User: The target is large ribosomal subunit protein eL27 from Caenorhabditis elegans: MGKIMKPGKVVLVLRGKYAGRKAVVVKQQDEGVSDRTYPHAIIAGIDRYPLKVTKDMGKKKIEKRNKLKPFLKVVSYTHLLPTRYSVDVAFDKTNINKEALKAPSKKRKALVEVKSKFEERYKTGKNKWFFTKLRF

The starting binder is a nanobody: QVQLVESGGGLVQPGGSLRLSCAASGFTFDESFDTWVRQAPGKGPEWIATINSDGYAAYDDSTKGRFTISRDNAKNTLYLQMTSLKPEDTALYYCAKRVLIERDGDVYETFYRGPGTQVTVSS

The two are predicted to dock like this:
């Protein structure tokens, strides 16, 4: 049970601004801590998904459509639904942590890393389901 | 082919209770997310609750504490126990099953939806 939310696990976000999104666990806190006494996790997901590309599109148009907008959030386990699937993307925990999410400039830097790593993964063609918006 | 059939709807007085069932038949799946959704006349669909194959469940705030989702894997049946029903709960309730299939190192999904069962809460 406690390892269900391990780093890389894909979860469905069920509440809030990002309800309906898929996300990966960056860092889990199964037993809670003093600032949040309930189980919670840092999750990284996709706010605006990449657009479809075709063989007929020019290189410049393809590059624009391959871009995505990520999000980072600390979320209670009760607002997440775990899947059995994982995305193998490693995040720098010194850059992406709860303290960074409290400071706007640090959060922006953390989002740059998330965006870069998600876009690299997307361009490989792997994990297509993760990069497709969930219906409902 | 997966087929979903809901039952257990009907007319009930405010404050009453109903238990909805969604019987699934078809193929064995690697992973699924089973969902109850409702739709009142003239409104878009409203998510109620989702449960995965391991029994992990999550709920919309508007019905949390009054509605309980559960799943009986042996009977391949999804349930929604509704209590303290209000006229605002009047809607077509349907189940949906999202099945995730891993193929060639990627995950694909297939979506199934039942025809729904009507719940009417009225004096």
């Amino acid at each position: 049970m406690g390892k269900i939310m391990k780093p890389g696990k894909v979860v469905l976000v069920l509440r809030g601004k990002y309800a309906g999104r898929k996300a990966v666990v960056v860092k889990q806190q199964d037993e809670g801590v003093s600032d949040r006494t309930y189980p919670h996790a840092i999750i990284a997901g996709i706010d605006r998904y990449p657009l479809k590309v075709t063989k007929d599109m020019g290189k410049k148009k393809i590059e624009k459509r391959n871009k995505l907008k990520p999000f980072l959030k600390v979320v209670s386990y009760t607002h997440l639904l775990p899947t059995r699937y994982s995305v193998d993307v490693a995040f720098d925990k010194t850059n992406i942590n709860k303290e960074a999410l409290k400071a706007p400039s640090k959060k922006r830097k953390a989002l740059v890393e998330v965006k870069s790593k998600f876009e690299e993964r997307y361009k490989t063609g792997k994990n297509k389901w993760f990069f497709t918006k969930l219906r409902f | 082919q997966v087929q979903l059939v809901e039952s257990g709807g009907g007319l009930v007085q405010p404050g009453g209770s109903l238990r909805l069932s969604c019987a699934a038949s078809g193929f064995t799946f690697d992973e699924s997310f089973d969902t109850w959704v409702r739709q009142a006349p003239g409104k878009g669909p409203e998510w109620i609750a989702t449960i995965n194959s391991d029994g992990y469940a999550a709920y919309d705030d508007s019905t949390k504490g009054r509605f309980t989702i559960s799943r009986d894997n042996a009977k391949n049946t999804l349930y929604l126990q509704m209590t303290s029903l209000k006229p605002e709960d009047t809607a077509l309730y349907y189940c949906a099953k999202r099945v995730l299939i891993e193929r060639d190192g990627d995950v694909y999904e297939t979506f199934y939806r039942g025809p729904g069962t009507q719940v009417t809460v009225s004096s």

What is the site like?

Reply: The target offers nonpolar side chains such as Leu12, Leu14, Leu81 and Pro82, aromatics such as Tyr85, Trp129 and Phe136, and the basic Arg15, Arg84 and Lys128. Numbering runs sequentially along each chain, with no antibody scheme. All structures and effects on binding described here are computed, not measured at the bench. Each trial is compared with the reference, the best design so far. Initially that is the starting nanobody, which has no reliable placement on the target, so its contacts are unknown.

User: How does the binder fare with p.Asp30Tyr/p.Glu109Ile?

Reply: The calculation has no preference. With an acid removed from each of CDR1 and CDR3, the nanobody still lacks a reliable placement.

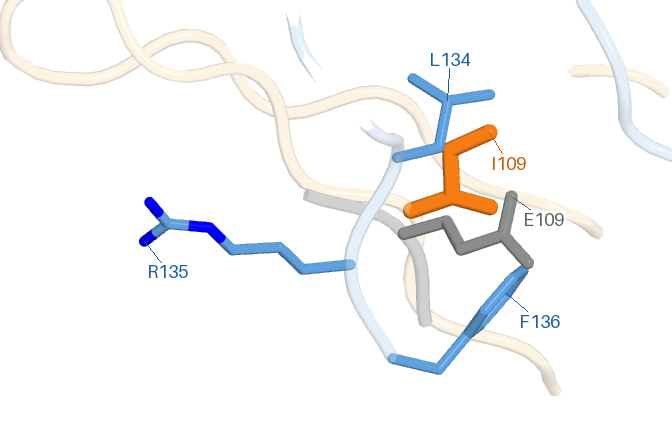
Edit p.Glu109Ile, with the old binder overlaid on the new pose, shows the old side chain in gray, the new in orange, and target Leu134, Arg135 and Phe136 in blue. Only one of the repeated predictions is pictured each time, with dashes for its possible hydrogen bonds; the discussion ignores those that don't recur across predictions.

User: What about p.Asp106Glu, in CDR3?

Reply: It fares just as poorly as the reference. The acid grows by one carbon, and the pose stays uncertain.

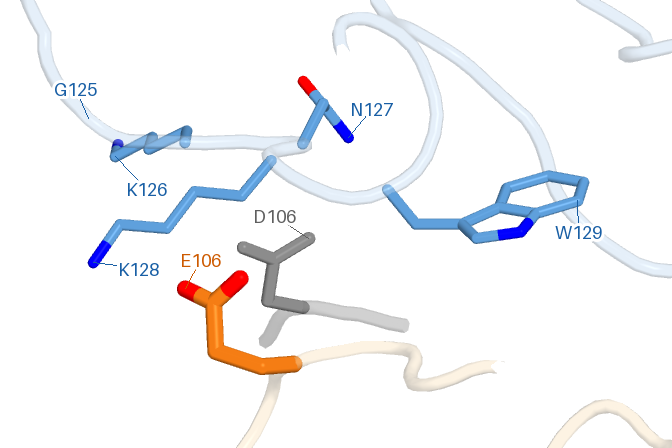
Edit p.Asp106Glu is shown with target residues Gly125 to Trp129.

User: And p.Asp106Phe?

Reply: It is neither favored nor disfavored. Trading the charge for an aromatic ring yields no trustworthy interface.

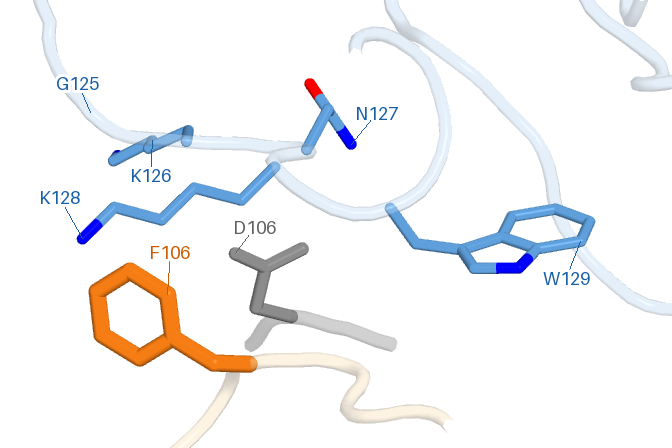
Target residues Gly125 to Trp129 accompany p.Asp106Phe.

User: What does p.Asp106Trp/p.Val107Leu do?

Reply: The outcome is unchanged. Extra nonpolar bulk at these neighboring CDR3 positions does not settle the pose.

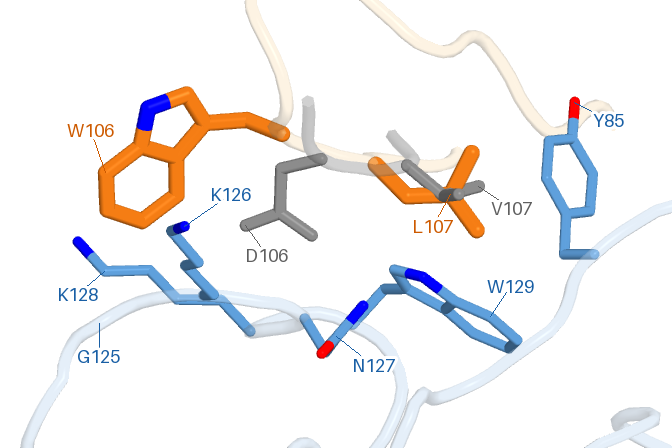
Edits p.Asp106Trp/p.Val107Leu appear with target Tyr85, Lys128 and Trp129.

User: How about p.Tyr56Phe/p.Leu100Trp?

Reply: It ties with the reference. CDR2 loses a hydroxyl and CDR3 gains a large ring, but the placement remains doubtful.

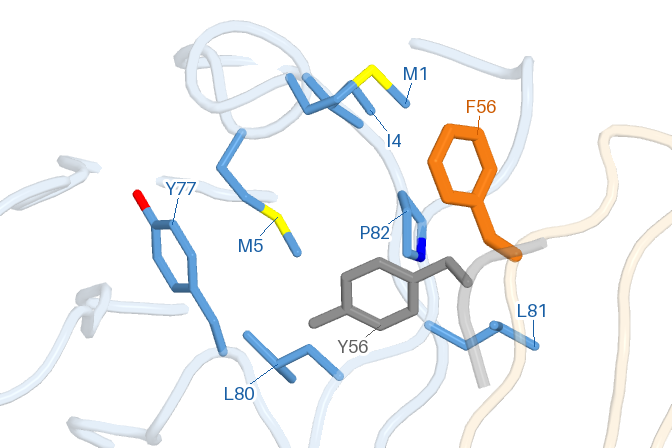
Edit p.Tyr56Phe is drawn with target Ile4, Tyr77 and Pro82.

User: And p.Phe33Val/p.Glu109Ile?

Reply: The calculation finds it equally poor. These branched side chains in CDR1 and CDR3 give no dependable contacts to interpret.

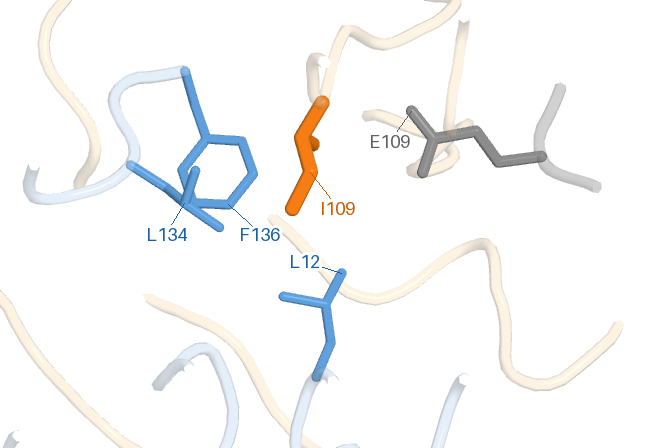
Edit p.Glu109Ile appears with target Leu12, Leu134 and Phe136, the old binder overlaid on the new pose.

User: What happens with p.Val107Trp?

Reply: Neither version is favored. Despite the much larger side chain, the nanobody's position is unresolved.

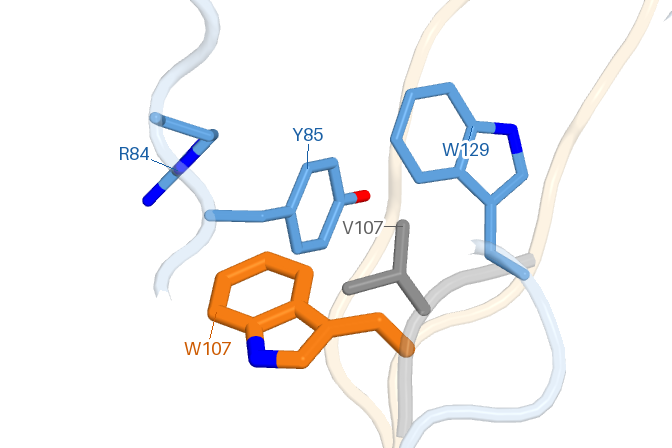
Target Arg84, Tyr85 and Trp129 are shown with p.Val107Trp.

User: And the combination p.Phe33Val/p.Asp106Glu?

Reply: It comes out level, again without a credible pose. The starting sequence remains the reference.

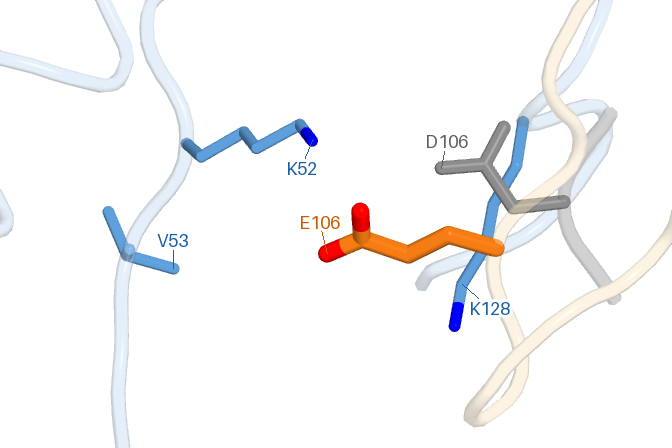
Edit p.Asp106Glu appears with target Lys52, Val53 and Lys128, the old binder overlaid on the new pose.

User: What about p.Glu31Phe/p.Tyr56Trp?

Reply: This trial is strongly favored by the calculation and becomes the reference. A defined interface appears, with binder Phe31 in CDR1 lying against target Thr83, Arg84 and Tyr85. Binder Trp56 in CDR2 nestles among target Ile4, Met5, Tyr77, Leu81 and Pro82, and hydrogen-bonds to the Leu80 backbone. Tryptophan plausibly suits this greasy patch because it combines a broad nonpolar face with a hydrogen-bond donor. The edits arrive together, so neither can take sole credit.

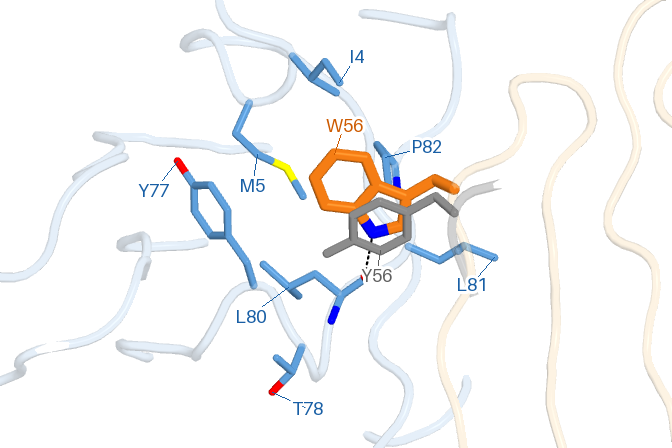
Edit p.Tyr56Trp is shown with target Ile4, Met5, Tyr77 and Leu80 to Pro82.

User: How does p.Trp56Arg/p.Asp106Glu compare?

Reply: Binder Trp56 covers that patch, while Asp106 only grazes target Gly125, Asn127 and Lys128. The pair is strongly disfavored, and the defined pose is lost. A charged arginine among nonpolar residues is a likely cause, though this trial does not isolate it.

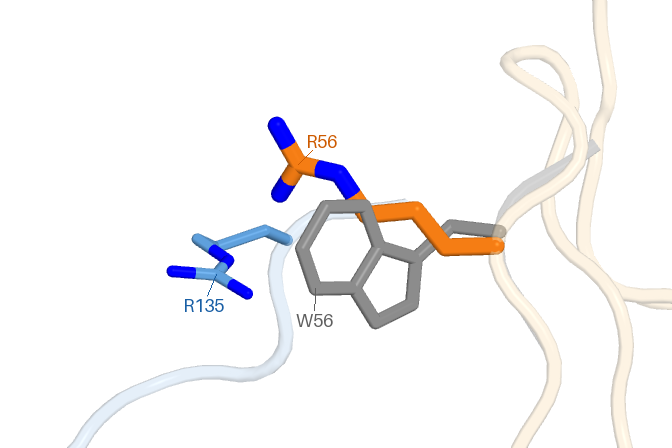
Edit p.Trp56Arg appears with target Arg135, the old binder overlaid on the new pose.

User: And p.Phe31Ile/p.Thr50Met?

Reply: Binder Phe31 rests on target Thr83 to Tyr85, and Thr50 in CDR2 touches target Leu81. The calculation strongly disfavors the change, and no reliable placement survives. Isoleucine may cover less surface than the ring, or methionine may crowd the interface.

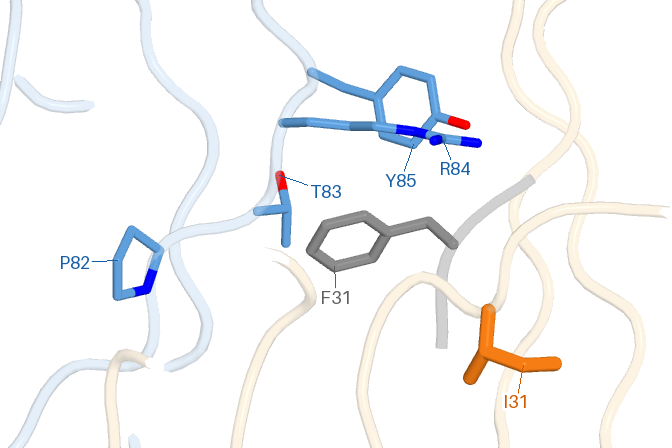
Target residues Pro82 to Tyr85 accompany p.Phe31Ile.

User: What of p.Trp56Tyr/p.Arg98Leu?

Reply: Binder Trp56 sits in its nonpolar patch, and Arg98 in CDR3 leans on target Leu134. The result is about even, so the reference stays. Tyr56 reaches target Met1, Ile4 and Pro82 without the backbone hydrogen bond, while Leu98 meets target Leu134 and Phe136. Elsewhere, binder Phe33 gains target Phe136, and binder Trp47 and the Tyr59 backbone engage target Arg15. These gains may offset the smaller ring at 56.

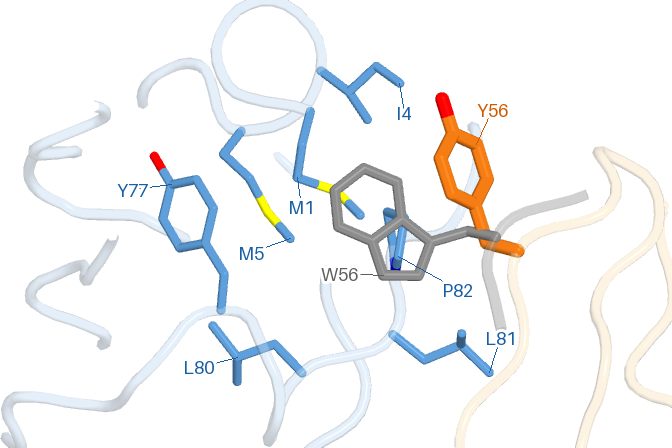
Edit p.Trp56Tyr is drawn with target Met1, Ile4, Leu80 and Pro82.

User: And p.Trp56Tyr/p.Glu102Tyr?

Reply: Besides Trp56, this replaces CDR3's Glu102, which forms a salt bridge with target Arg84 and touches Tyr85. It is heavily disfavored by the calculation, and the pose becomes uncertain. Giving up both the salt bridge and the tryptophan's contacts may remove too much support.

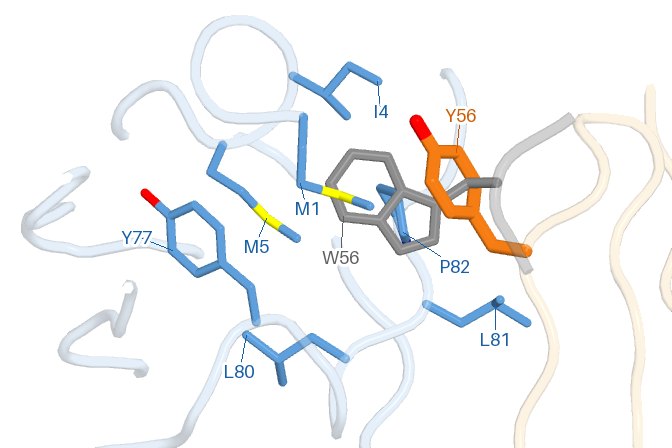
Target Ile4, Met5, Tyr77 and Pro82 are shown with p.Trp56Tyr.

User: What does p.Phe33Asp/p.Glu102Gln do?

Reply: Binder Phe33 contacts target Leu12, Leu81 and Thr83, while Glu102 pairs with target Arg84. The calculation strongly disfavors this trial, leaving no dependable interface. Burying an acid beside leucines is probably costly, and neutral glutamine cannot form a salt bridge, but the effects cannot be separated.

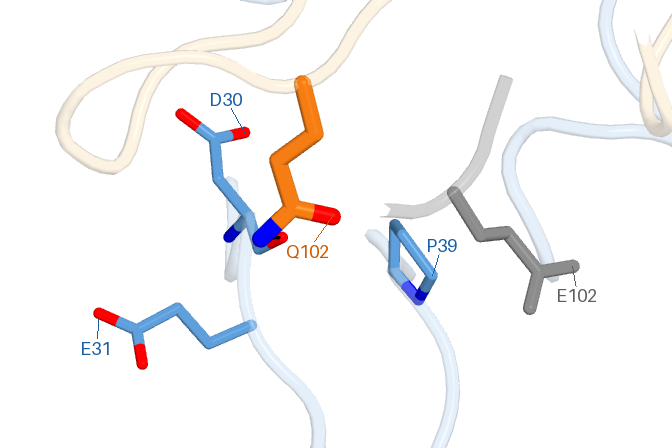
Edit p.Glu102Gln appears with target Asp30, Glu31 and Pro39, the old binder overlaid on the new pose.

User: How about p.Phe33Ile?

Reply: This replaces the same ring on target Leu12, Leu81 and Thr83. It is strongly favored and joins the reference. Ile33 keeps both leucines and lets go of Thr83. In the binder's framework, Trp47 now lies against target Leu14 and Arg15, and the salt bridge to Arg15 passes from binder Asp61 to Asp60. A smaller side chain that is still nonpolar may let the whole face seat better.

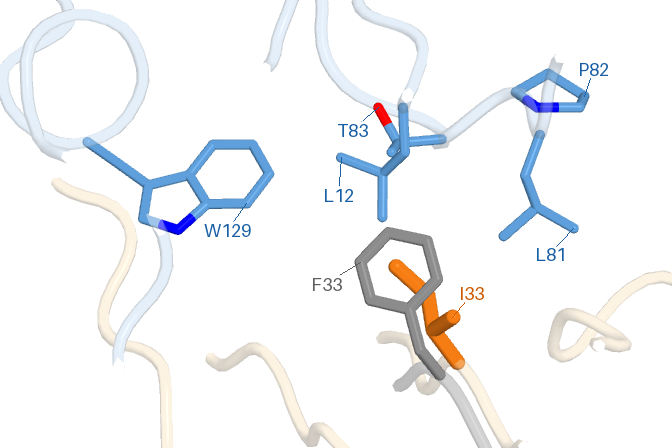
Edit p.Phe33Ile is shown with target Leu12, Leu81 and Thr83.

User: And p.Ala58Val/p.Asp106Glu?

Reply: Binder Ala58 in CDR2 only brushes target Leu14, Thr78 and Leu80, and Asp106 scarcely reaches target Lys128. The pair is favored by the calculation, and both edits carry forward. Val58 fits against target Leu14, His79 and Leu81, Glu106 rests on Lys128, and binder Asp61 regains its salt bridge with target Arg15. Both larger side chains may close small gaps, though their separate contributions are unknown.

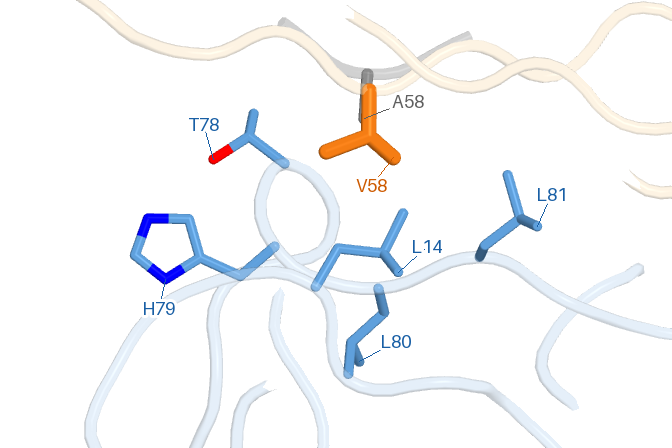
Target Leu14, His79 and Leu81 are drawn with p.Ala58Val.

User: What happens with p.Trp56Arg/p.Phe111Tyr?

Reply: Binder Trp56 still occupies its patch, and Phe111 in CDR3 touches target Phe136. The calculation strongly disfavors the pair, and the nanobody has no clear placement. Both trials with Arg56 end this way, suggesting that charge suits the patch poorly, although the added hydroxyl at 111 could contribute.

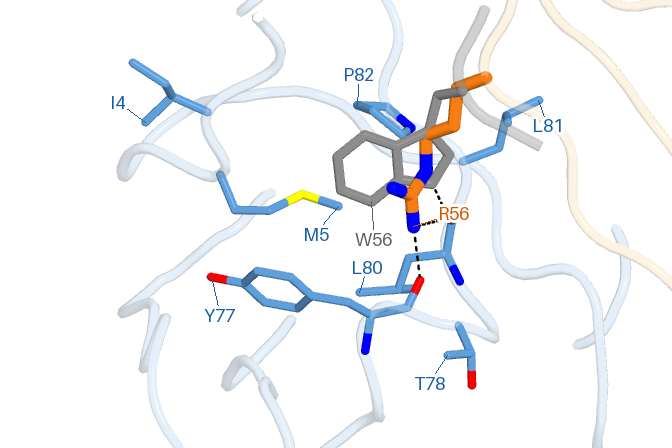
Edit p.Trp56Arg appears with target Ile4, Met5, Tyr77 and Leu81.

User: And p.Trp56Tyr alone?

Reply: Binder Trp56 touches target Ile4, Met5, Tyr77, Leu81 and Pro82 and bonds to the Leu80 backbone. The edit is disfavored, so the reference stands. Tyr56 retains only Pro82, binder Thr50 loses target Leu14, and binder Val58 loses target His79 and Leu81. The larger ring thus seems both to fill the patch and to keep its CDR2 neighbors seated.

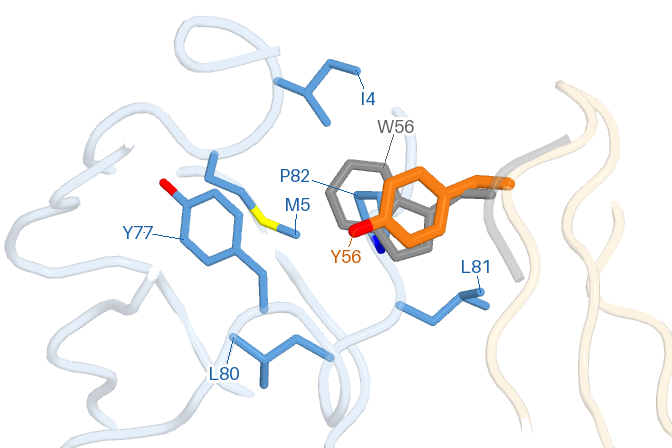
Edit p.Trp56Tyr is shown with target Ile4, Met5, Tyr77 and Leu80 to Pro82.

User: Which design is best overall?

Reply: The one carrying p.Glu31Phe/p.Phe33Ile/p.Tyr56Trp/p.Ala58Val/p.Asp106Glu is strongly favored over the start, and its interface is predicted with confidence. Its sequence is: QVQLVESGGGLVQPGGSLRLSCAASGFTFDFSIDTWVRQAPGKGPEWIATINSDGWAVYDDSTKGRFTISRDNAKNTLYLQMTSLKPEDTALYYCAKRVLIERDGEVYETFYRGPGTQVTVSS

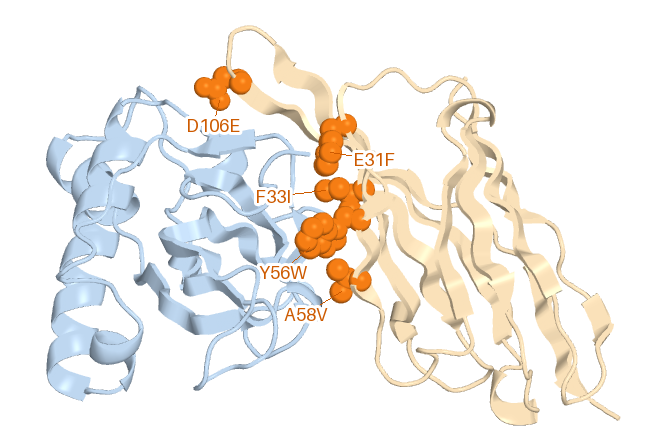
The whole complex shows the target in pale blue and the binder in pale orange, with side chains that differ from the start as orange spheres.

User: What does this target want from a binder?

Reply: The predictions favor a nonpolar core around target Leu81. On the binder, that means tryptophan at 56, for broad packing and a backbone hydrogen bond, and isoleucine rather than phenylalanine at 33. Single edits support both choices. Binder Phe31 against target Thr83 and Arg84, Val58 against Leu14, His79 and Leu81, and Glu106 against Lys128 are favored too, but only as members of pairs.

Around this core, the modelled binder holds target Arg15 with Trp47, the Tyr59 backbone and the acidic Asp61. Its nonpolar Leu100 and Val107 cover target Tyr85 and Trp129, and its Phe111 meets target Phe136.

The predictions disfavor tyrosine at 56 as a lone edit. On the weaker evidence of paired edits, they also argue against arginine at 56, aspartate at 33 and replacing Glu102. Added bulk at 106 or 107 does nothing for the starting design, which suggests that nonpolar side chains help only where their size matches the target's surface.